Engineer: Our target is large ribosomal subunit protein uL18. The site is a face of its beta sheet and the neighbouring loops, met by helices 1 and 4 of a 90-residue minibinder.

The target sequence is: MGTKESTQRRAQRVRRQIRKVAGERPRLSVHRTSKNIYVQVIDDAKGHTIAAASTLEKDLKGSLKTGADTAAAAAIGKLIAERATKAGVKEVVFDRGPYIYHGRVKALAEAAREGGLSF

The starting binder is: QSLSDRLDEYFHKLFMAMAEVLSEEGNKESIEAALKVIEEFIEVVKLAKNPDEMLADLRELAELVKKDLKAAGRKHTEVMRKLVEFYMNQ

Structure prediction before any mutation:
Amino acid sequence: MGTKESTQRRAQRVRRQIRKVAGERPRLSVHRTSKNIYVQVIDDAKGHTIAAASTLEKDLKGSLKTGADTAAAAAIGKLIAERATKAGVKEVVFDRGPYIYHGRVKALAEAAREGGLSF
Amino acid sequence: QSLSDRLDEYFHKLFMAMAEVLSEEGNKESIEAALKVIEEFIEVVKLAKNPDEMLADLRELAELVKKDLKAAGRKHTEVMRKLVEFYMNQ
């Protein structure tokens, strides 16, 4: 468990499911390194990024102890929801990538919902 | 500054530069900034393990940023996912 192949297979399944449901709504896409979290809201049909946020942004970096914990994930979830809702987006498809829905990914998603995104 | 740190920093720089380019239709300043970030990131990727596929992807992204922002948006999504995996394999 936890091998590169297992992670890749999980990511492929998630991507196929997202394509099935995402044709009408923007996609909230999550990318996570060992040190930081990056999120964007994408209109795949137009190739536009409606909103984006990173735990390395100056406004967040000064208020976070790390870019890699659940507090950082919640902060980024709230920020992306604020930016997306200002751009007129409410309903998104959550694209969690190869990550299991717990810990940081869960904290991000819950904060994004609290900030006004529906998924 | 370690190679891992540099890769993560340029991941961020590329991520934010492309968000700017793609959030407004290709203004000249955002395009120039993204191209500069891509060229700098290419130099960092050259120092990493097994760089060739990522270099090709970054070069293609740069060409699309100049020529076709809708295609650049799709390529950027592909590149971001590959960069996470590339980073993990270092």

Analyst: Every structure and binding effect we discuss is a computational prediction, not a measurement. Each round mutates the binder and compares it with the parent sequence, the best design so far.

Engineer: H12 in helix 1 hydrogen-bonds to target S54 and rests against target Y38, L56 and E57. Where does H12→K stand against the parent sequence?

Analyst: Far behind in predicted binding, with no reliable placement on the target. A flexible, charged lysine probably cannot replace a ring that both packs and hydrogen-bonds.

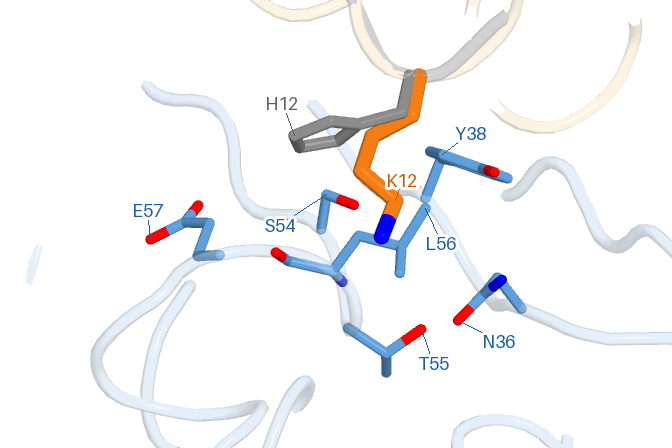
H12→K overlaid on the parent's pose, with the old side chain gray, the new one orange, and target residues including Y38, S54 and E57 blue. Throughout, dashed lines are the polar contacts of just the one model drawn; only those that persist from model to model count as bonds in the text.

Engineer: D8 in helix 1 hydrogen-bonds to target T33, N36 and Y38. Does D8→E do anything to binding?

Analyst: Yes, it greatly strengthens predicted binding and is carried forward. E8 keeps those bonds and adds packing against target T33 and N36, while binder L22 gains a backbone bond to target T49. The extra methylene may let the carboxylate reach its partners more comfortably.

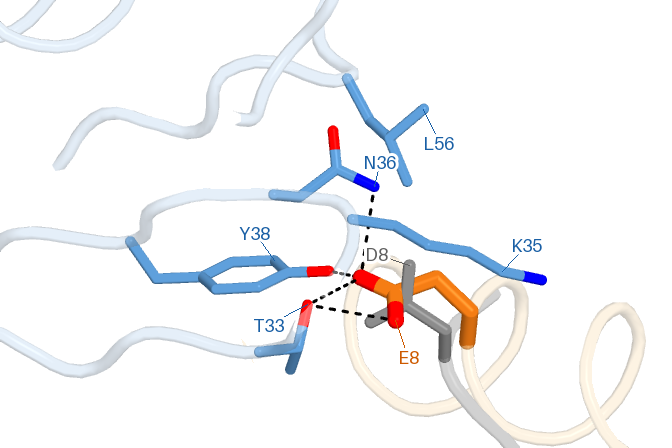
D8→E with target T33, N36 and Y38.

Engineer: H76 in helix 4 only grazes target Q40. Would binding suffer with H76→Q?

Analyst: No, it is predicted to improve, and Q76 joins the parent sequence. Its flexible amide hydrogen-bonds to target Q40, a plausible source of the gain.

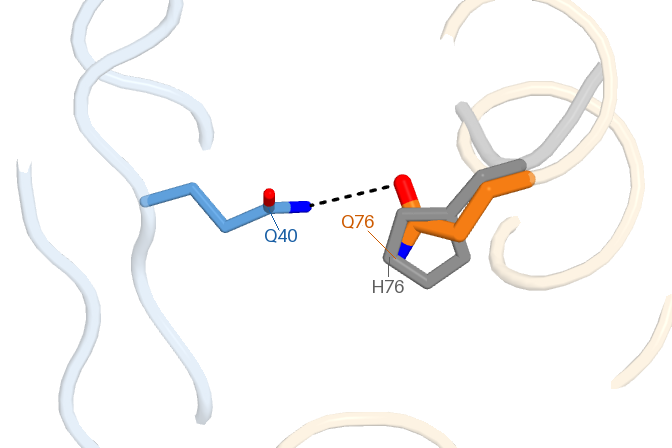
H76→Q beside target Q40.

Engineer: F11 in helix 1 lies against target Y38. How does F11→W compare with the parent sequence?

Analyst: Level in the predictions, so F11 stays. Tryptophan meets the same tyrosine, and its larger ring apparently adds little.

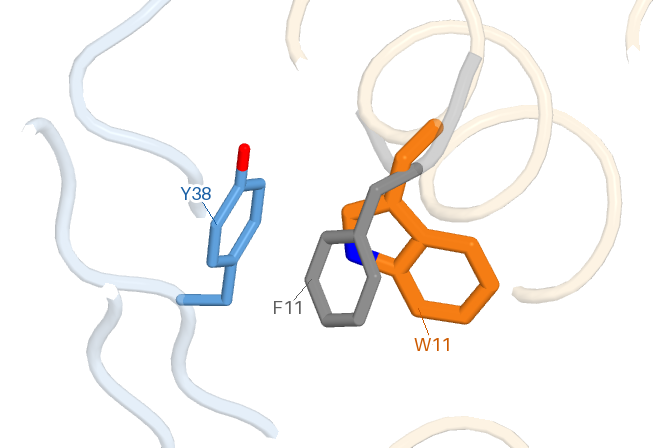
F11→W beside target Y38.

Engineer: A19 in helix 1 lightly brushes target T49 and A52. Does A19→L affect binding?

Analyst: Yes, it weakens modelled binding. Leucine packs against both, but binder E8 loses its hydrogen bonds to target N36 and Y38. Added bulk here may disturb contacts further along the helix.

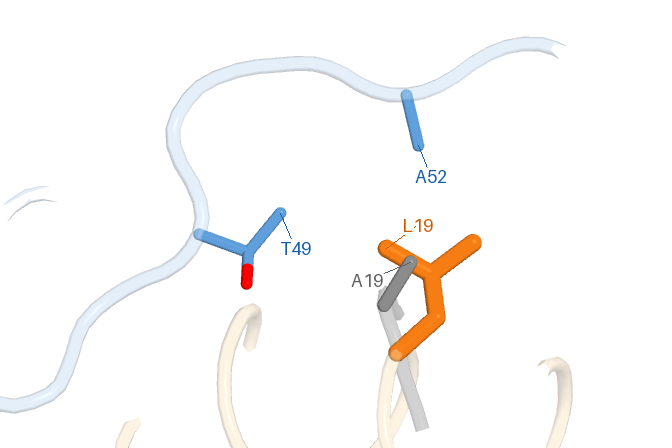
A19→L with target T49 and A52.

Engineer: Back to H12, with its bond to target S54 and its surrounding packing. Would H12→I hurt binding?

Analyst: Yes, severely, by prediction, and no dependable bound arrangement emerges. Isoleucine's side chain cannot hydrogen-bond. Taken with lysine, this suggests the position needs histidine's combination of shape and polarity.

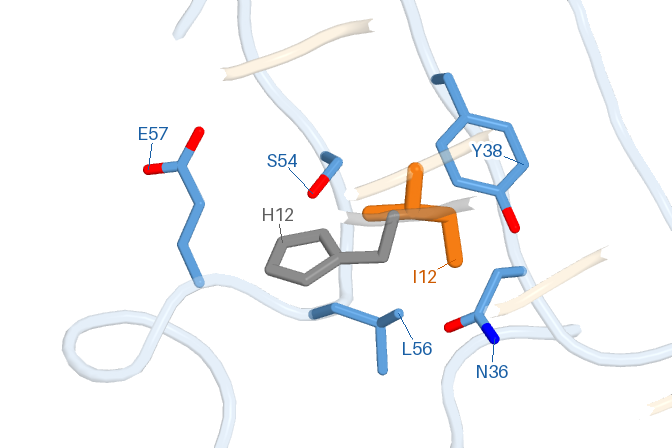
H12→I with target Y38, S54, L56 and E57.

Engineer: F11 contacts target Y38. In helix 4, T77 skims target R27, H31 and I42, and M88 rests on target T33 and S34. Where do F11→I, T77→E and M88→D together stand?

Analyst: Ahead in predicted binding, and all three are kept. I11 still meets target Y38. E77 forms a salt bridge with target R27, hydrogen-bonds to target S29, H31 and Q40, and touches target I42, though it sits near the like-charged target D95. D88 retains the loop packing and bonds to the backbone and side chain of target S34. The added polar contacts may help, but no single mutation can take the credit.

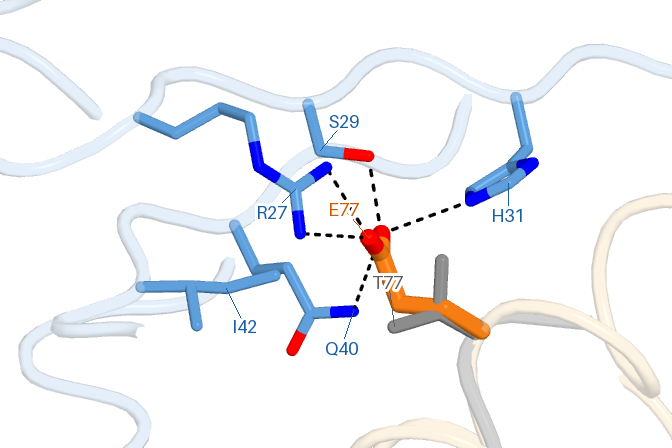
T77→E, with the old binder overlaid on the new pose, among target R27, S29, H31, Q40 and I42.

Engineer: E77 and D88 make those polar contacts, and L22 in helix 1 shares a backbone bond with target T49. Does combining L22→S, E77→W and D88→L change binding?

Analyst: Yes, it sharply weakens computed binding. S22 keeps the backbone bond, W77 lies against target R27 without a salt bridge, and L88 hardly reaches target S34. Lost polar contacts or the missing leucine at binder position 22 could be responsible.

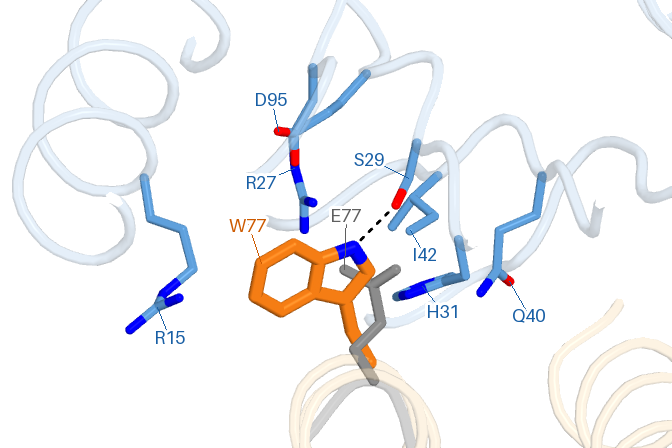
E77→W with target R27, S29, H31 and I42.

Engineer: I11 sits against target Y38. If I11→Q were made, would binding suffer?

Analyst: Yes, it is expected to. Glutamine still touches that tyrosine, but binder E77 loses its bonds to target H31 and Q40. Since phenylalanine, tryptophan and isoleucine are all accommodated, this position probably prefers a hydrophobic side chain.

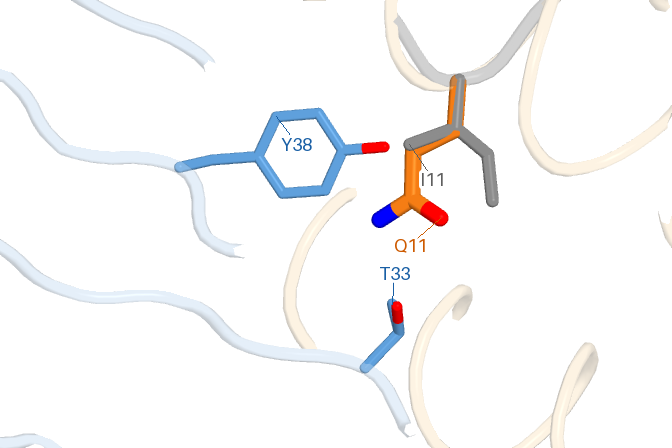
I11→Q with target T33 and Y38.

Engineer: Q76 hydrogen-bonds to target Q40. Where does the reversal, Q76→H, stand?

Analyst: Level with the parent sequence in predicted binding, so Q76 stays. Histidine gives up the bond and makes only glancing contact. Glutamine's earlier advantage may have faded because binder E77 now also bonds to target Q40.

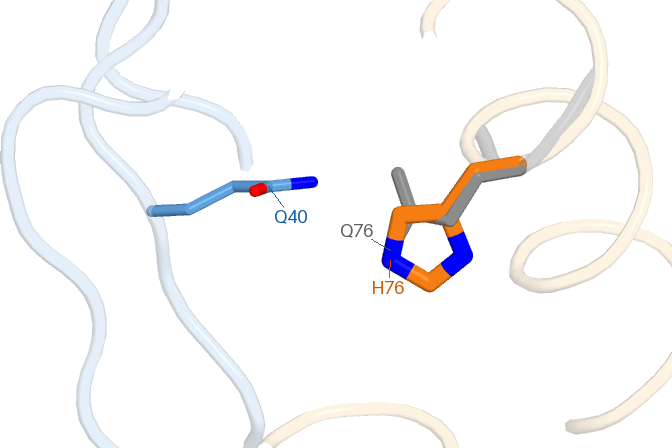
Q76→H beside target Q40.

Engineer: K70 in helix 4 hydrogen-bonds to the backbone of target A45. Does K70→A do anything?

Analyst: Not really, it is predicted to be neutral, and K70 remains. Alanine has no lasting target contact, which suggests the flexible lysine's bond contributes little.

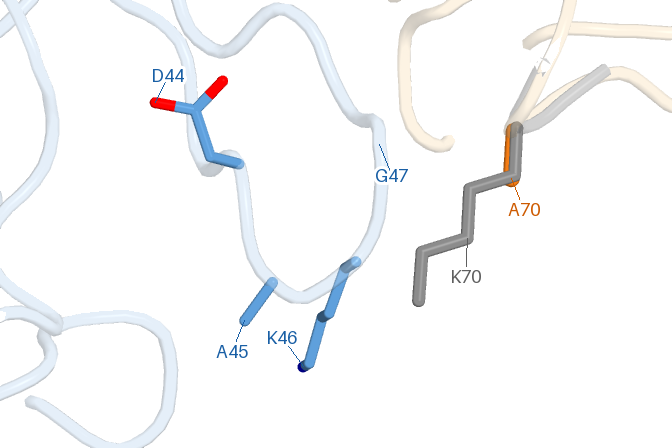
K70→A with target D44, A45, K46 and G47.

Engineer: L22 bonds to target T49 backbone to backbone. Would binding suffer with L22→A alone?

Analyst: Yes, the predicted loss is large. That bond survives, so it cannot explain the result, although binder E77 loses its bonds to target H31 and Q40. Leucine's side chain may support the binder's own packing and so hold the interface in place.

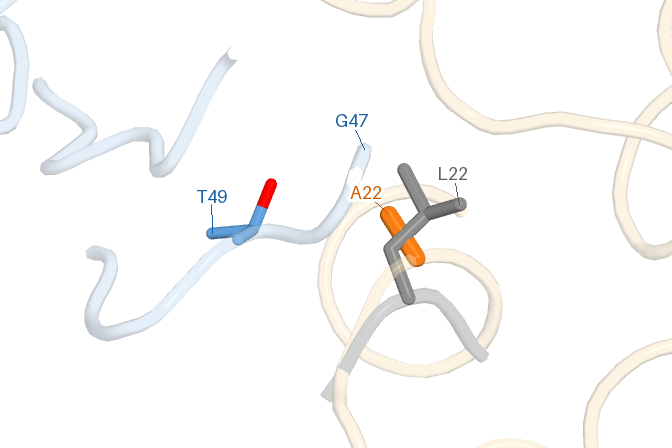
L22→A with target G47 and T49.

Engineer: L22 has that backbone bond, Q76 bonds to target Q40, and Y87 in helix 4 leans on target T33. Where does a variant with L22→N, Q76→N and Y87→V stand?

Analyst: Far behind the parent sequence, as modelled. N22 keeps the backbone bond, but neither N76 nor V87 holds a target contact. The binder shifts, and its E77 loses the salt bridge to target R27. These smaller side chains may seat it poorly, though their effects cannot be separated here.

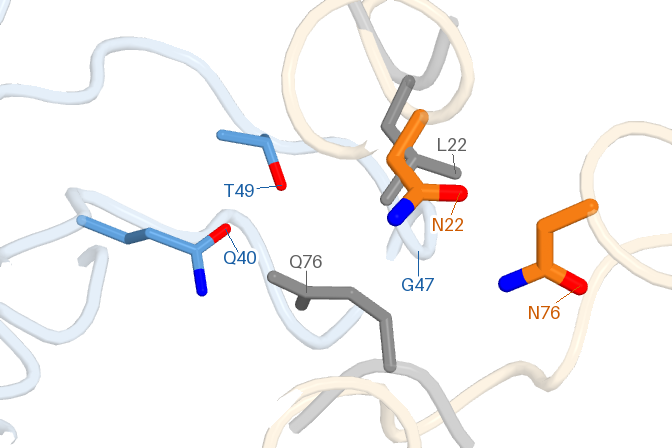
L22→N and Q76→N with target Q40, G47 and T49.

Engineer: E77 has its salt bridge to target R27 and bonds to target S29, H31 and Q40. Does E77→I alter binding at all?

Analyst: Not appreciably in the predictions, and E77 stays. Isoleucine keeps only the packing against target I42. Glutamate's bonds may be offset by the cost of shedding water and by repulsion from target D95, so an elaborate polar network need not bring a net gain.

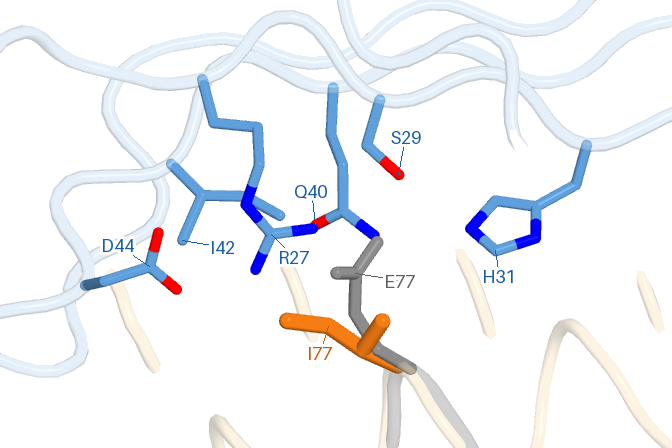
E77→I with target R27, S29, H31, Q40 and I42.

Engineer: L22 bonds to target T49, loop residue S23 just brushes it, and D88 engages target T33 and S34. Would L22→F, S23→T and D88→Y together hurt binding?

Analyst: Yes, predicted binding falls steeply. F22 packs against target H48 and T49 but loses the backbone bond. T23 grazes target T49 and I50, while Y88 bonds to the backbone of target T33 and S34. Replacing L22 is a plausible cause, given the alanine result, but the other mutations may contribute.

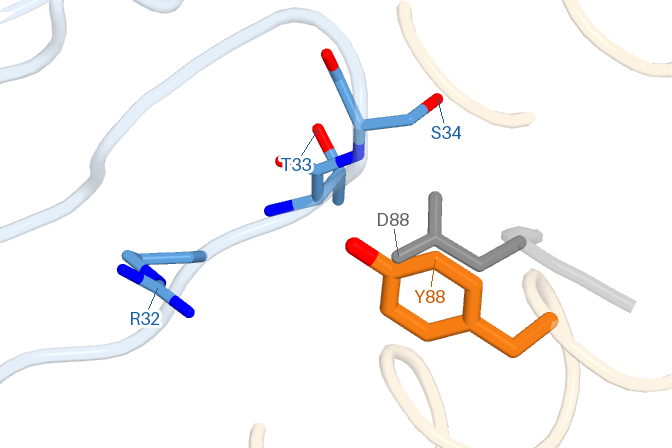
D88→Y with target R32, T33 and S34.

Engineer: Y87 rests on target T33. How does Y87→L alone compare with the parent sequence?

Analyst: Far behind in computed binding. Leucine makes no stable target contact, the binder shifts, and hydrogen bonds to target A45, Q40 and H31 are lost. The long aromatic side chain may brace helix 4 against the target loop.

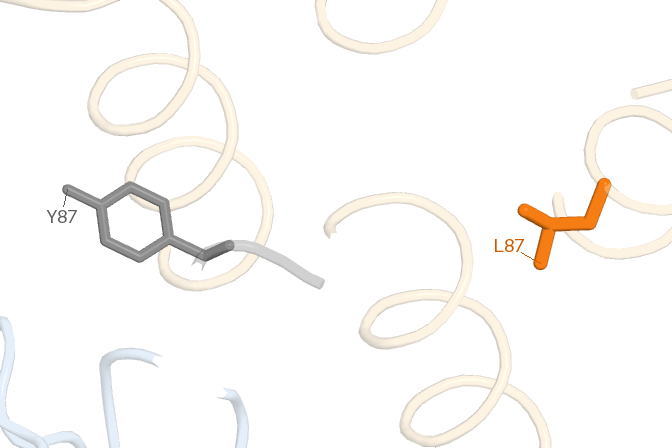
Y87→L, with the old binder overlaid on the new pose and no target residue near enough to draw.

Engineer: V84 in helix 4 nestles against target R32 and T33. Does V84→T do anything to binding?

Analyst: Not really, the prediction is neutral, and V84 stays. Threonine keeps both contacts, probably because it shares valine's branched shape. Binder E77 loses its bonds to target H31 and Q40 here too, so that loss alone is unlikely to explain the earlier setbacks.

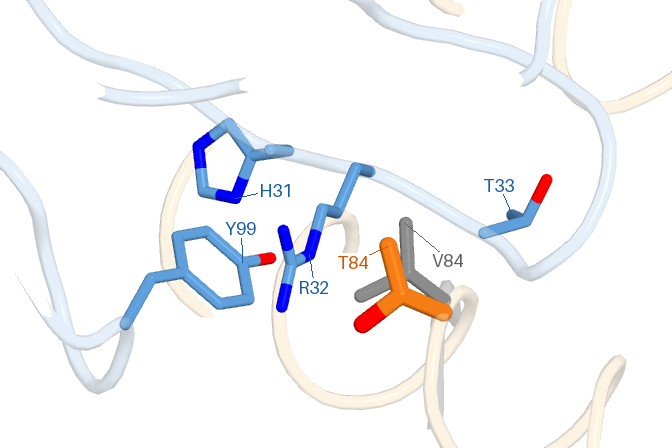
V84→T with target H31, R32, T33 and Y99.

Engineer: Which design comes out best overall?

Analyst: The one carrying D8→E, F11→I, H76→Q, T77→E and M88→D. Its predicted binding is far better than the starting binder's, and its interface is modelled with confidence.

Its sequence is: QSLSDRLEEYIHKLFMAMAEVLSEEGNKESIEAALKVIEEFIEVVKLAKNPDEMLADLRELAELVKKDLKAAGRKQEEVMRKLVEFYDNQ

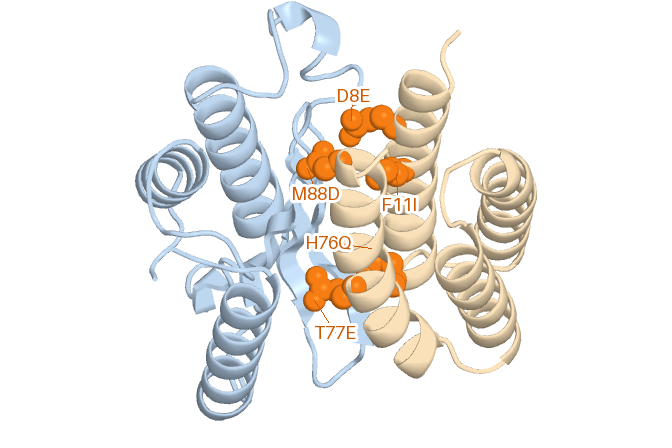
The whole final complex, with the target pale blue, the binder pale orange and side chains that differ from the start as orange spheres.

Engineer: What does this target want from a binder?

Analyst: On helix 1, the predictions favor glutamate at position 8, reaching target T33 and Y38, and histidine at 12, bonding to target S54. They favor a hydrophobic residue at 11, a small one at 19, and leucine at 22, even though its bond to the target uses only backbone. Binder F15 covers the sheet around target Y38 and A52, but its importance is untested.

On helix 4, they favor tyrosine at 87 against target T33. Glutamine at 76 helps in one setting and is dispensable in another. Aspartate at 88 appears to suit target S34, although that position never changes alone. Positions 70, 77 and 84 are more forgiving, accepting alanine, isoleucine and threonine respectively.

For predicted binding, avoid lysine or isoleucine at 12, glutamine at 11, leucine at 19, shrinking the leucine at 22, and trading the tyrosine at 87 for a smaller aliphatic side chain.